Tuning an antibody against a Pseudonocardiaceae carrier domain

The target is a carrier domain-containing protein from Pseudonocardiaceae, and the sequence shown may be just one domain of it. The site spans helices and neighboring loops, mixing exposed hydrophobic side chains with acidic ones.

Target sequence: MSDNNLAAKVDLTLVDEVEEMVRNTAQLICAEQPDVPEPQSLMDLDSFSMVQILLELENTTGMQLLERFENFREGETFRDLAAFVVTLAAEDDAAAAAGEQPDTPAGAQDPARN

Starting antibody Fv: VH: QVQLQHSGGGLEQPGGSLRISCAASGFTIRNSVMSWVRQAPGKGLQWVSTIIVRINTIHYADSVRGRFTVSRDTSKNMVYLQMNSLRVEDTALYYCVKNEHGSFFWGQGTLVTVSS VL: DIQMTQSPATLSVSPGETVTLSCRASQSISRFLAWYRHKAGQAPMILVSGASSRASGAPARFSGSGYGTEFTLTITSLQSEDFAVYYCLQYLEFNITFGQGTKVEVK

A model of the two together, with the target as the first chain:
């Protein structure tokens, strides 16, 4: 994606815009896989595709999403994921306004336990 | 070209420990999902663990949880499997694999033998 | 964990025959099913992914079908290299699970 396209940033406060970004990202990732149909919901995705989608969303938004995805509860739709992203973006904005580093779950996660 | 080189296999007694290593070349493991899969003599393939390398999130099979630990060193492009409290049933050929939607790139594996 | 059950455990067949192997999942895995051929002394070879998509490099005699909980692999005109063990696996979740295998052997 060219630098000009990246400069046309998605408004992370608007769930409709974020949903379109999520849907387009999922479609792109699945189009790279032979015989995988266009996804209509998160239920059409395997766990490995979800990781790729989250990584691509991080590239697009500059957010950290992959580690925080474990907090995503039983969403089924692209809008559910979009709402989650909007929530996380608001938390990041609030942390930045308070002078904190956004994003680090303070010692709450131990990946070696899983 | 993707290559996965295994090392560290061998013979150990029940209750002992062993570490096996997987050196990746031809790709960078940082944004990869990697797995360990094993096959005991005369048995089928059995999944052991999966690591989402960048965030160090690791899933384990129930049969190894609490005894095996996966780790990675992204600067050396390495994934490790530390096996503690070894049991005879852990005897197997262990494969390090790169996952792409169930399409695995497999190394040649390394044999771990646990016997008294 | 999602359990994968293969049948039959063993097939005794002659070269040139056509066989169908079955794989059942304990819950729906949609299309996220792969088939592998495993010959002794070699790494497993992927044949099919996405239930029906033949892998690059897999011979045209292999075809897969199924959705949800019931899946099949069909091998037409068995060749000498096809006398091996075949595995299905689900990759819907990171907790990947394999079937116990079907051994295809010479009659």

Binder residues carry H: for the heavy chain or L: for the light chain, while target residues have no prefix. Numbering runs sequentially along each chain and follows no antibody scheme. The site includes F48, V51, L55 and L66 on helices, the loop stretch D44 to D46, and a flank running from I29 to P37.

Every structure here, and every verdict on whether binding rises, falls or holds, is computed rather than measured. Each mutant is made from, and compared with, the working design, meaning the best one so far.

1. H:I55, in CDR-H2, rests against L66 and E67. Does H:I55Y undermine what the starting design does well? Yes, predicted binding falls sharply, and the change is dropped. The mutant has no reliable bound structure to inspect, but a tyrosine ring may be too bulky for a spot that accommodates isoleucine.

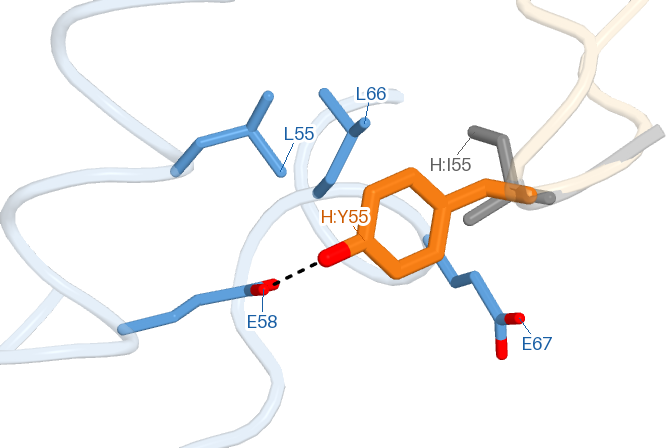
H:I55Y near target L55, E58, L66 and E67, with the old side chain gray, the new one orange and the target blue, as in all close-ups. Dashes in these pictures mark polar contacts in a single prediction; only those that persist from model to model count as bonds in the text.

2. H:N56 makes no lasting contact, while L:F94 in CDR-L3 covers S47, F48 and V51. Will the target be bound less tightly after H:N56G/L:F94L? No, about equally tightly in the prediction, so the working design stands. The glycine also makes no lasting contact, and the leucine reaches only S47. The lost contacts bring no clear penalty, perhaps because leucine keeps the position hydrophobic.

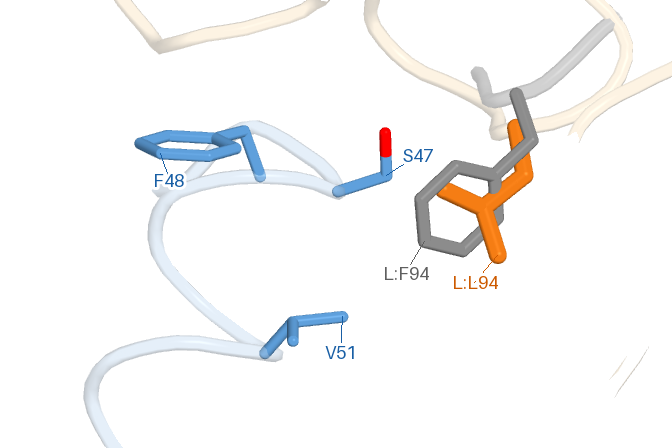
L:F94L beside S47, F48 and V51.

3. H:I55L moves the branch point of the side chain lying on L66 and E67. Could it cost the binder some grip? No, the predicted grip stays much as before, and the change is not kept. Leucine holds both contacts, probably because it matches isoleucine in size and character. The binder shifts, and a new salt bridge from H:R54 to E67 may offset the loss of H:I52's contact with V51.

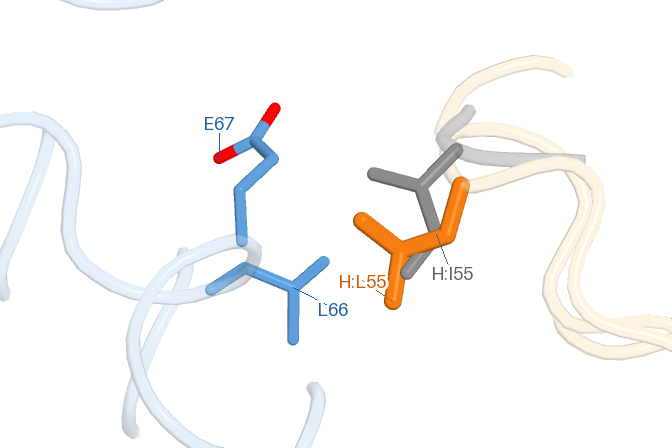
H:I55L beside L66 and E67, with the old binder laid onto the new pose.

4. L:F32 in CDR-L1 lies across D44, L45 and D46, and L:F94 covers S47, F48 and V51. Would L:F32M/L:F94Y be worth keeping? No, predicted binding declines steeply, and no dependable pose emerges. Flexible methionine may fit the loop poorly, or the tyrosine hydroxyl may be unwelcome near F48 and V51. Either change could be responsible.

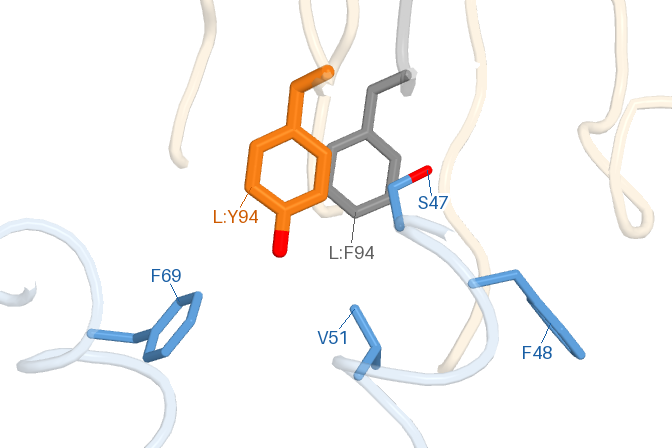
L:F94Y among S47, F48, V51 and F69.

5. H:H101 in CDR-H3 touches Q33, F48 and S49 and hydrogen-bonds to S49 and Q52, while L:S53 grazes P34 and D35. Does H:H101R/L:S53N undermine the working design? No, it is predicted to keep pace, though it is not adopted. Arginine contacts I29, E32 and S49, forms a salt bridge with E32, and hydrogen-bonds to Q52 and the I29 backbone. Asparagine bonds to the P34 backbone. These gains may merely repay the contacts surrendered at Q33 and F48.

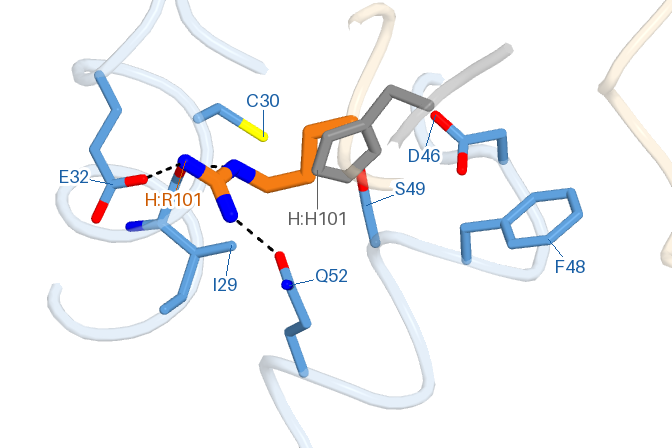
H:H101R among I29, E32, F48, S49 and Q52.

6. L:F32A removes the ring that lies across D44, L45 and D46. Will the target be bound less tightly? No, far more tightly by prediction, and this mutant becomes the working design. Alanine only brushes D46, but the binder resettles, and Q33 gains hydrogen bonds from L:S49, L:Y91 and the H:H101 backbone. The benefit likely comes from this new seating, which the small side chain permits, more than from alanine's own contact.

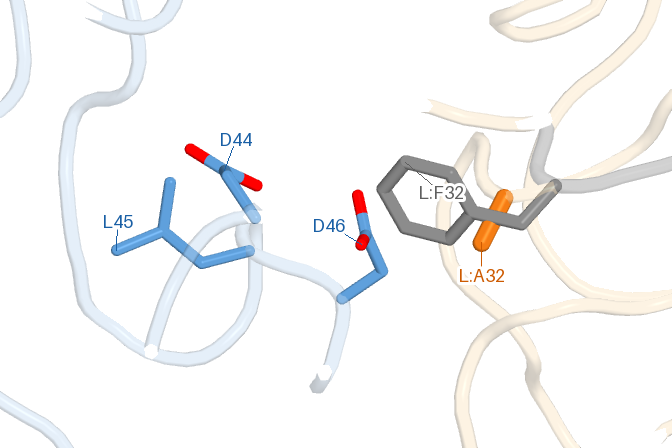
L:F32A beside D44, L45 and D46.

7. L:Y91 now hydrogen-bonds to Q33 and leans on D46 and F48, while L:F94 still covers S47, F48 and V51. Could L:Y91F/L:F94P loosen the grip? Yes, the predicted grip is far weaker, with no trustworthy pose, and both changes are discarded. Phenylalanine lacks the hydroxyl for the Q33 bond, and proline removes a broad hydrophobic face while constraining CDR-L3. Their effects cannot be separated.

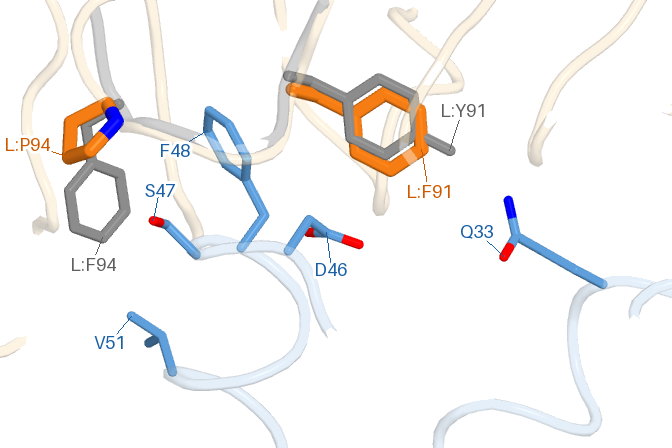
L:Y91F/L:F94P laid onto the earlier pose, near Q33, D46, S47, F48 and V51.

8. H:I55 touches L66 and E67, and H:G102 in CDR-H3 has no steady partner. Would H:I55L/H:G102N be worth keeping? Yes, predicted binding improves, and both changes enter the working design. Leucine retains both contacts, and asparagine skims D46. H:E100 now meets Q52, while H:H101 reaches C30 and bonds to Q52 through its backbone instead of its side chain. L:S49 and L:Y91 lose their bonds to Q33. Replacing glycine may steady CDR-H3, but the earlier neutral result for H:I55L came on another background, so the credit remains uncertain.

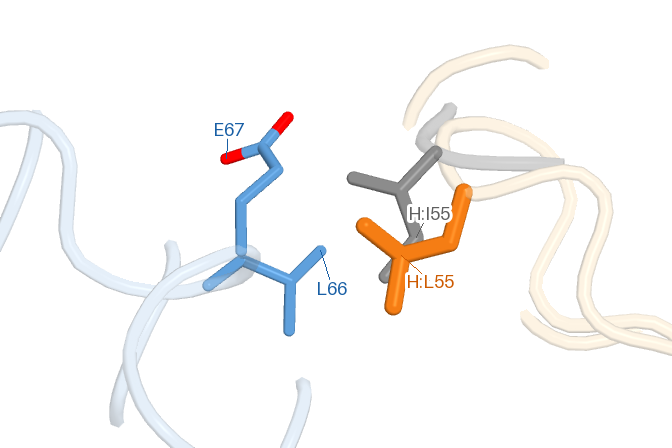
H:I55L against L66 and E67.

9. H:E100 lies against Q52, and L:F94 against S47, F48 and V51. Does H:E100R/L:F94Q undermine the working design? Yes, severely in the prediction, leaving no credible pose, so the pair is rejected. Polar glutamine is a plausible mismatch for the hydrophobic patch, though reversing a charge in CDR-H3 could also be to blame.

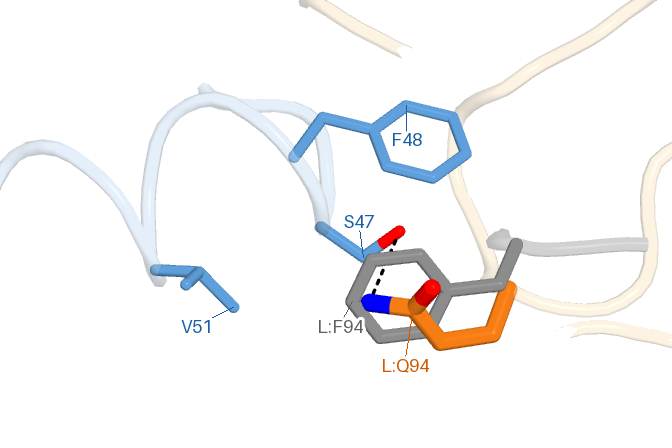
L:F94Q beside S47, F48 and V51.

10. L:S53 grazes V36, and L:L92 uses its backbone to make two hydrogen bonds with S47. Will the target be bound less tightly after L:S53D/L:L92I? No, computed binding is about equal, and the working design stays. Aspartate meets Q33, isoleucine adds contact with D46, and H:H101 bonds to the C30 backbone. Both S47 bonds survive, probably because backbone bonds can tolerate a similar side chain.

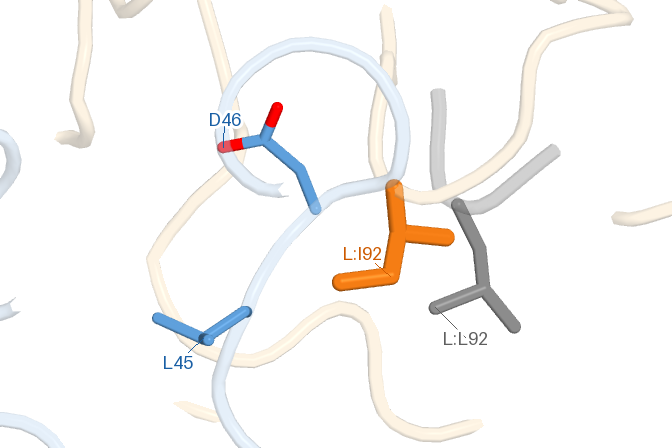
L:L92I beside L45 and D46.

11. H:N102 skims D46, while L:Y91 presses on D46 and F48. Could H:N102L/L:Y91N cost some grip? Yes, the predicted grip loosens, and neither change is kept. Leucine only brushes I29, C30 and E32. The new asparagine retains F48 but loses D46, and H:T50 loses F48. A smaller side chain at L:91 may leave a gap, although the leucine could contribute too.

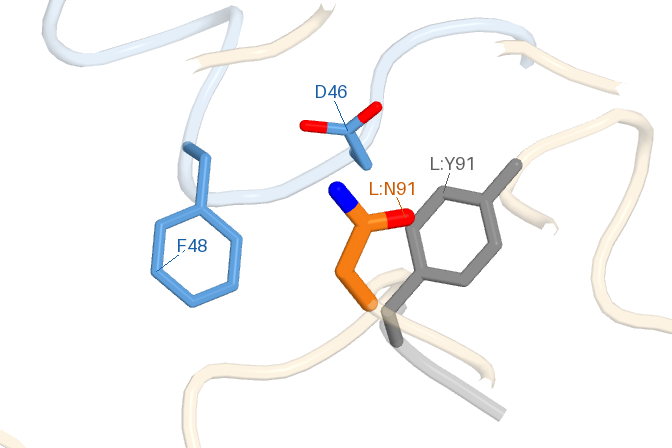
L:Y91N beside D46 and F48.

12. H:I52 barely reaches L66, and the framework residue L:S49 has no steady contact. Would H:I52Y/L:S49H be worth keeping? No, predicted binding drops heavily, and no reliable pose is found. Both changes put rings where smaller side chains stood, so crowding is a possible cause.

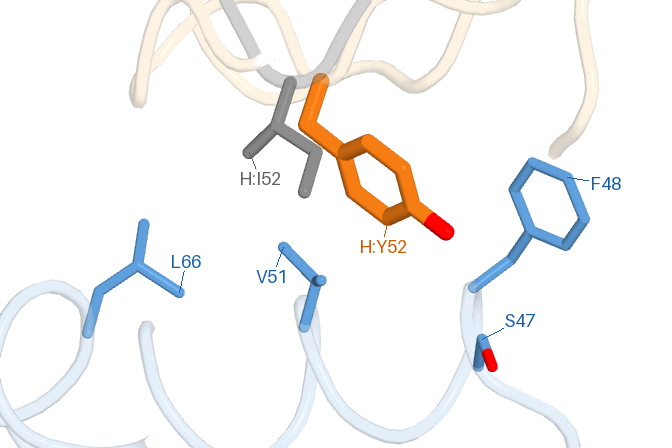
H:I52Y laid onto the earlier pose, near S47, F48, V51 and L66.

13. L:A32 just touches D46, and L:I96 in CDR-L3 sits against F48. Does L:A32F/L:I96Y undermine the working design? No, it is predicted to build on it, and both changes are carried forward. The restored phenylalanine spans D44, L45 and D46 again, while tyrosine only grazes F48. H:N31 gains L55, H:R54 packs against E67, and H:H101 bonds to the I29 backbone. Contacts from H:V33 to V51, H:T50 to F48 and H:E100 to Q52 disappear. Since removing this same ring helped earlier, its value seems to depend on the surrounding residues, perhaps including the new tyrosine.

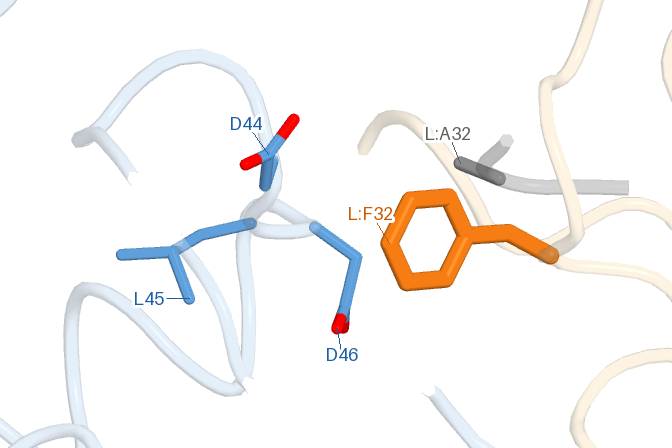
L:A32F beside D44, L45 and D46.

14. H:N102 now has no steady contact, and L:F32 covers D44 to D46. Will the target be bound less tightly after H:N102F/L:F32D? Yes, much less tightly by prediction, so the pair is dropped. The new phenylalanine meets V36 and D46, and the aspartate hydrogen-bonds to S47 but sits close to the likewise negative D46. The binder shifts and picks up contacts with M43, F48 and S49, yet loses the backbone-to-backbone bond between L:L92 and S47, along with packing on V36 and E67. Charge repulsion is a likely contributor, though it is not tested alone.

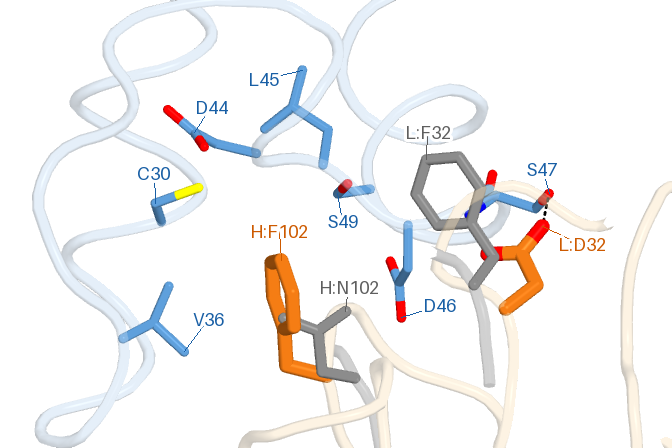
L:F32D/H:N102F near V36, D44, L45, D46 and S47, with the old binder laid onto the new pose.

15. H:N102 lacks a steady partner, and L:S49 lightly touches Q33. Could H:N102L/L:S49F weaken the grip? Yes, greatly in the model, and the working design is retained. Leucine grazes E32, and phenylalanine settles on Q33 and V36. However, L:R31 loses V36 and H:R54 no longer packs against E67. The ring may displace useful contacts, or leucine may suit CDR-H3 poorly, as it appears in another weakened mutant.

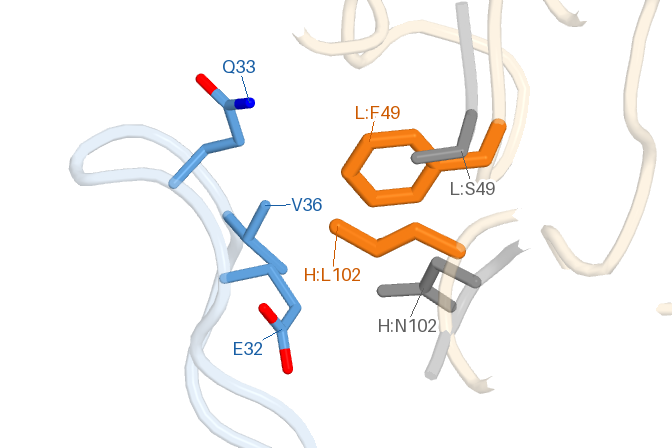
L:S49F/H:N102L near E32, Q33 and V36.

16. H:L55 rests on L66 and E67, and L:F32 on D44, L45 and D46. Would H:L55S/L:F32K be worth keeping? No, predicted binding declines sharply, with no dependable pose. Serine gives up hydrophobic surface beside L66, and lysine gives up the flat ring. Any attraction to the nearby aspartates seems insufficient to rescue the pair.

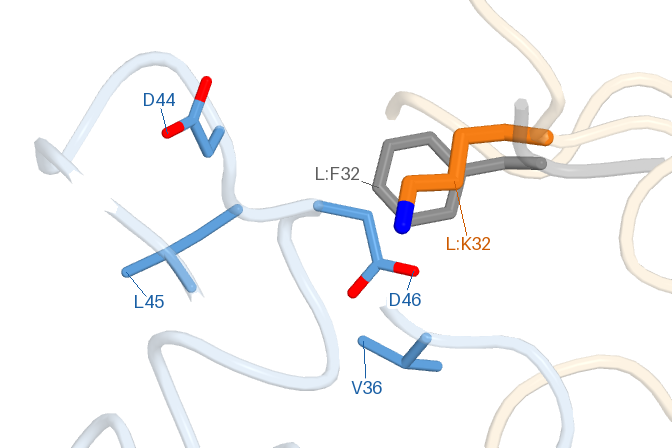
L:F32K near V36, D44, L45 and D46.

17. H:L55 touches L66 and E67, while L:R31 contacts V36 and hydrogen-bonds to the D44 backbone. Does H:L55K/L:R31W undermine the working design? Yes, predicted binding is far poorer, no convincing pose appears, and the pair is rejected. Lysine may suit L66 badly despite the neighboring E67. Tryptophan removes a positive charge beside an acidic loop and may be unable to keep the backbone bond.

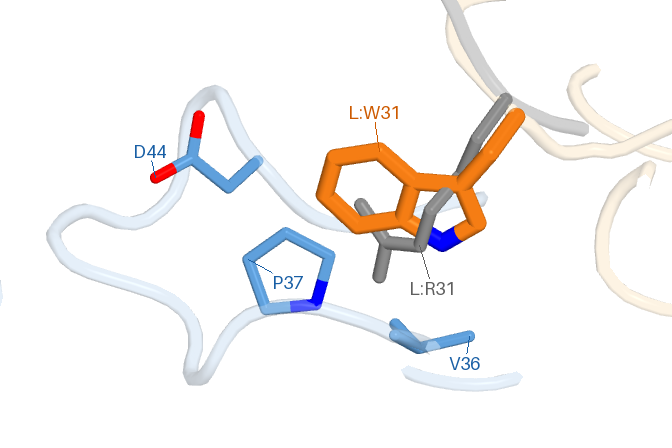
L:R31W laid onto the earlier pose, near V36, P37 and D44.

The best design overall is mutant 13, which is predicted to bind far better than the start and has a confidently modelled interface. It carries H:I55L/H:G102N/L:I96Y, with L:F32 having gone to alanine and back.

Final sequence: VH: QVQLQHSGGGLEQPGGSLRISCAASGFTIRNSVMSWVRQAPGKGLQWVSTIIVRLNTIHYADSVRGRFTVSRDTSKNMVYLQMNSLRVEDTALYYCVKNEHNSFFWGQGTLVTVSS VL: DIQMTQSPATLSVSPGETVTLSCRASQSISRFLAWYRHKAGQAPMILVSGASSRASGAPARFSGSGYGTEFTLTITSLQSEDFAVYYCLQYLEFNYTFGQGTKVEVK

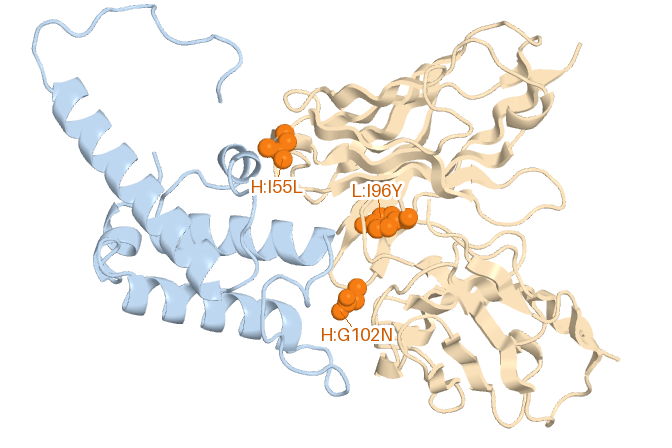
The final complex, with the target pale blue, the binder pale orange and side chains that differ from the start as orange spheres.

The predictions favor a binder that covers the target's hydrophobic patches and offers hydrogen bonds and positive charge around them. F48 is met by H:V33, H:N99 and L:F94, the last of which also covers S47 and V51. Phenylalanine suits L:94 and leucine is tolerated, whereas every mutant with tyrosine, proline or glutamine there fares far worse. L66 and E67 call for leucine or isoleucine at H:55, with H:R54 alongside to form salt bridges with E58 and E67.

Along the loop from D44 and into S47, the predictions favor L:R31, the ring of L:Y91 and intact backbone bonds from L:92. Phenylalanine or alanine can serve at L:32, depending on the rest of the binder. Near I29, histidine or arginine works at H:101. H:N102 and L:Y96 each arrive in a predicted improvement, though their slight contacts do little to explain it.

The changes to avoid are tyrosine, serine or lysine at H:55, charge at L:32, large hydrophobic side chains at H:102, and rings at H:52, L:31 or L:49. Only the warning against tyrosine at H:55 rests on a single change; the others come from pairs and are less certain.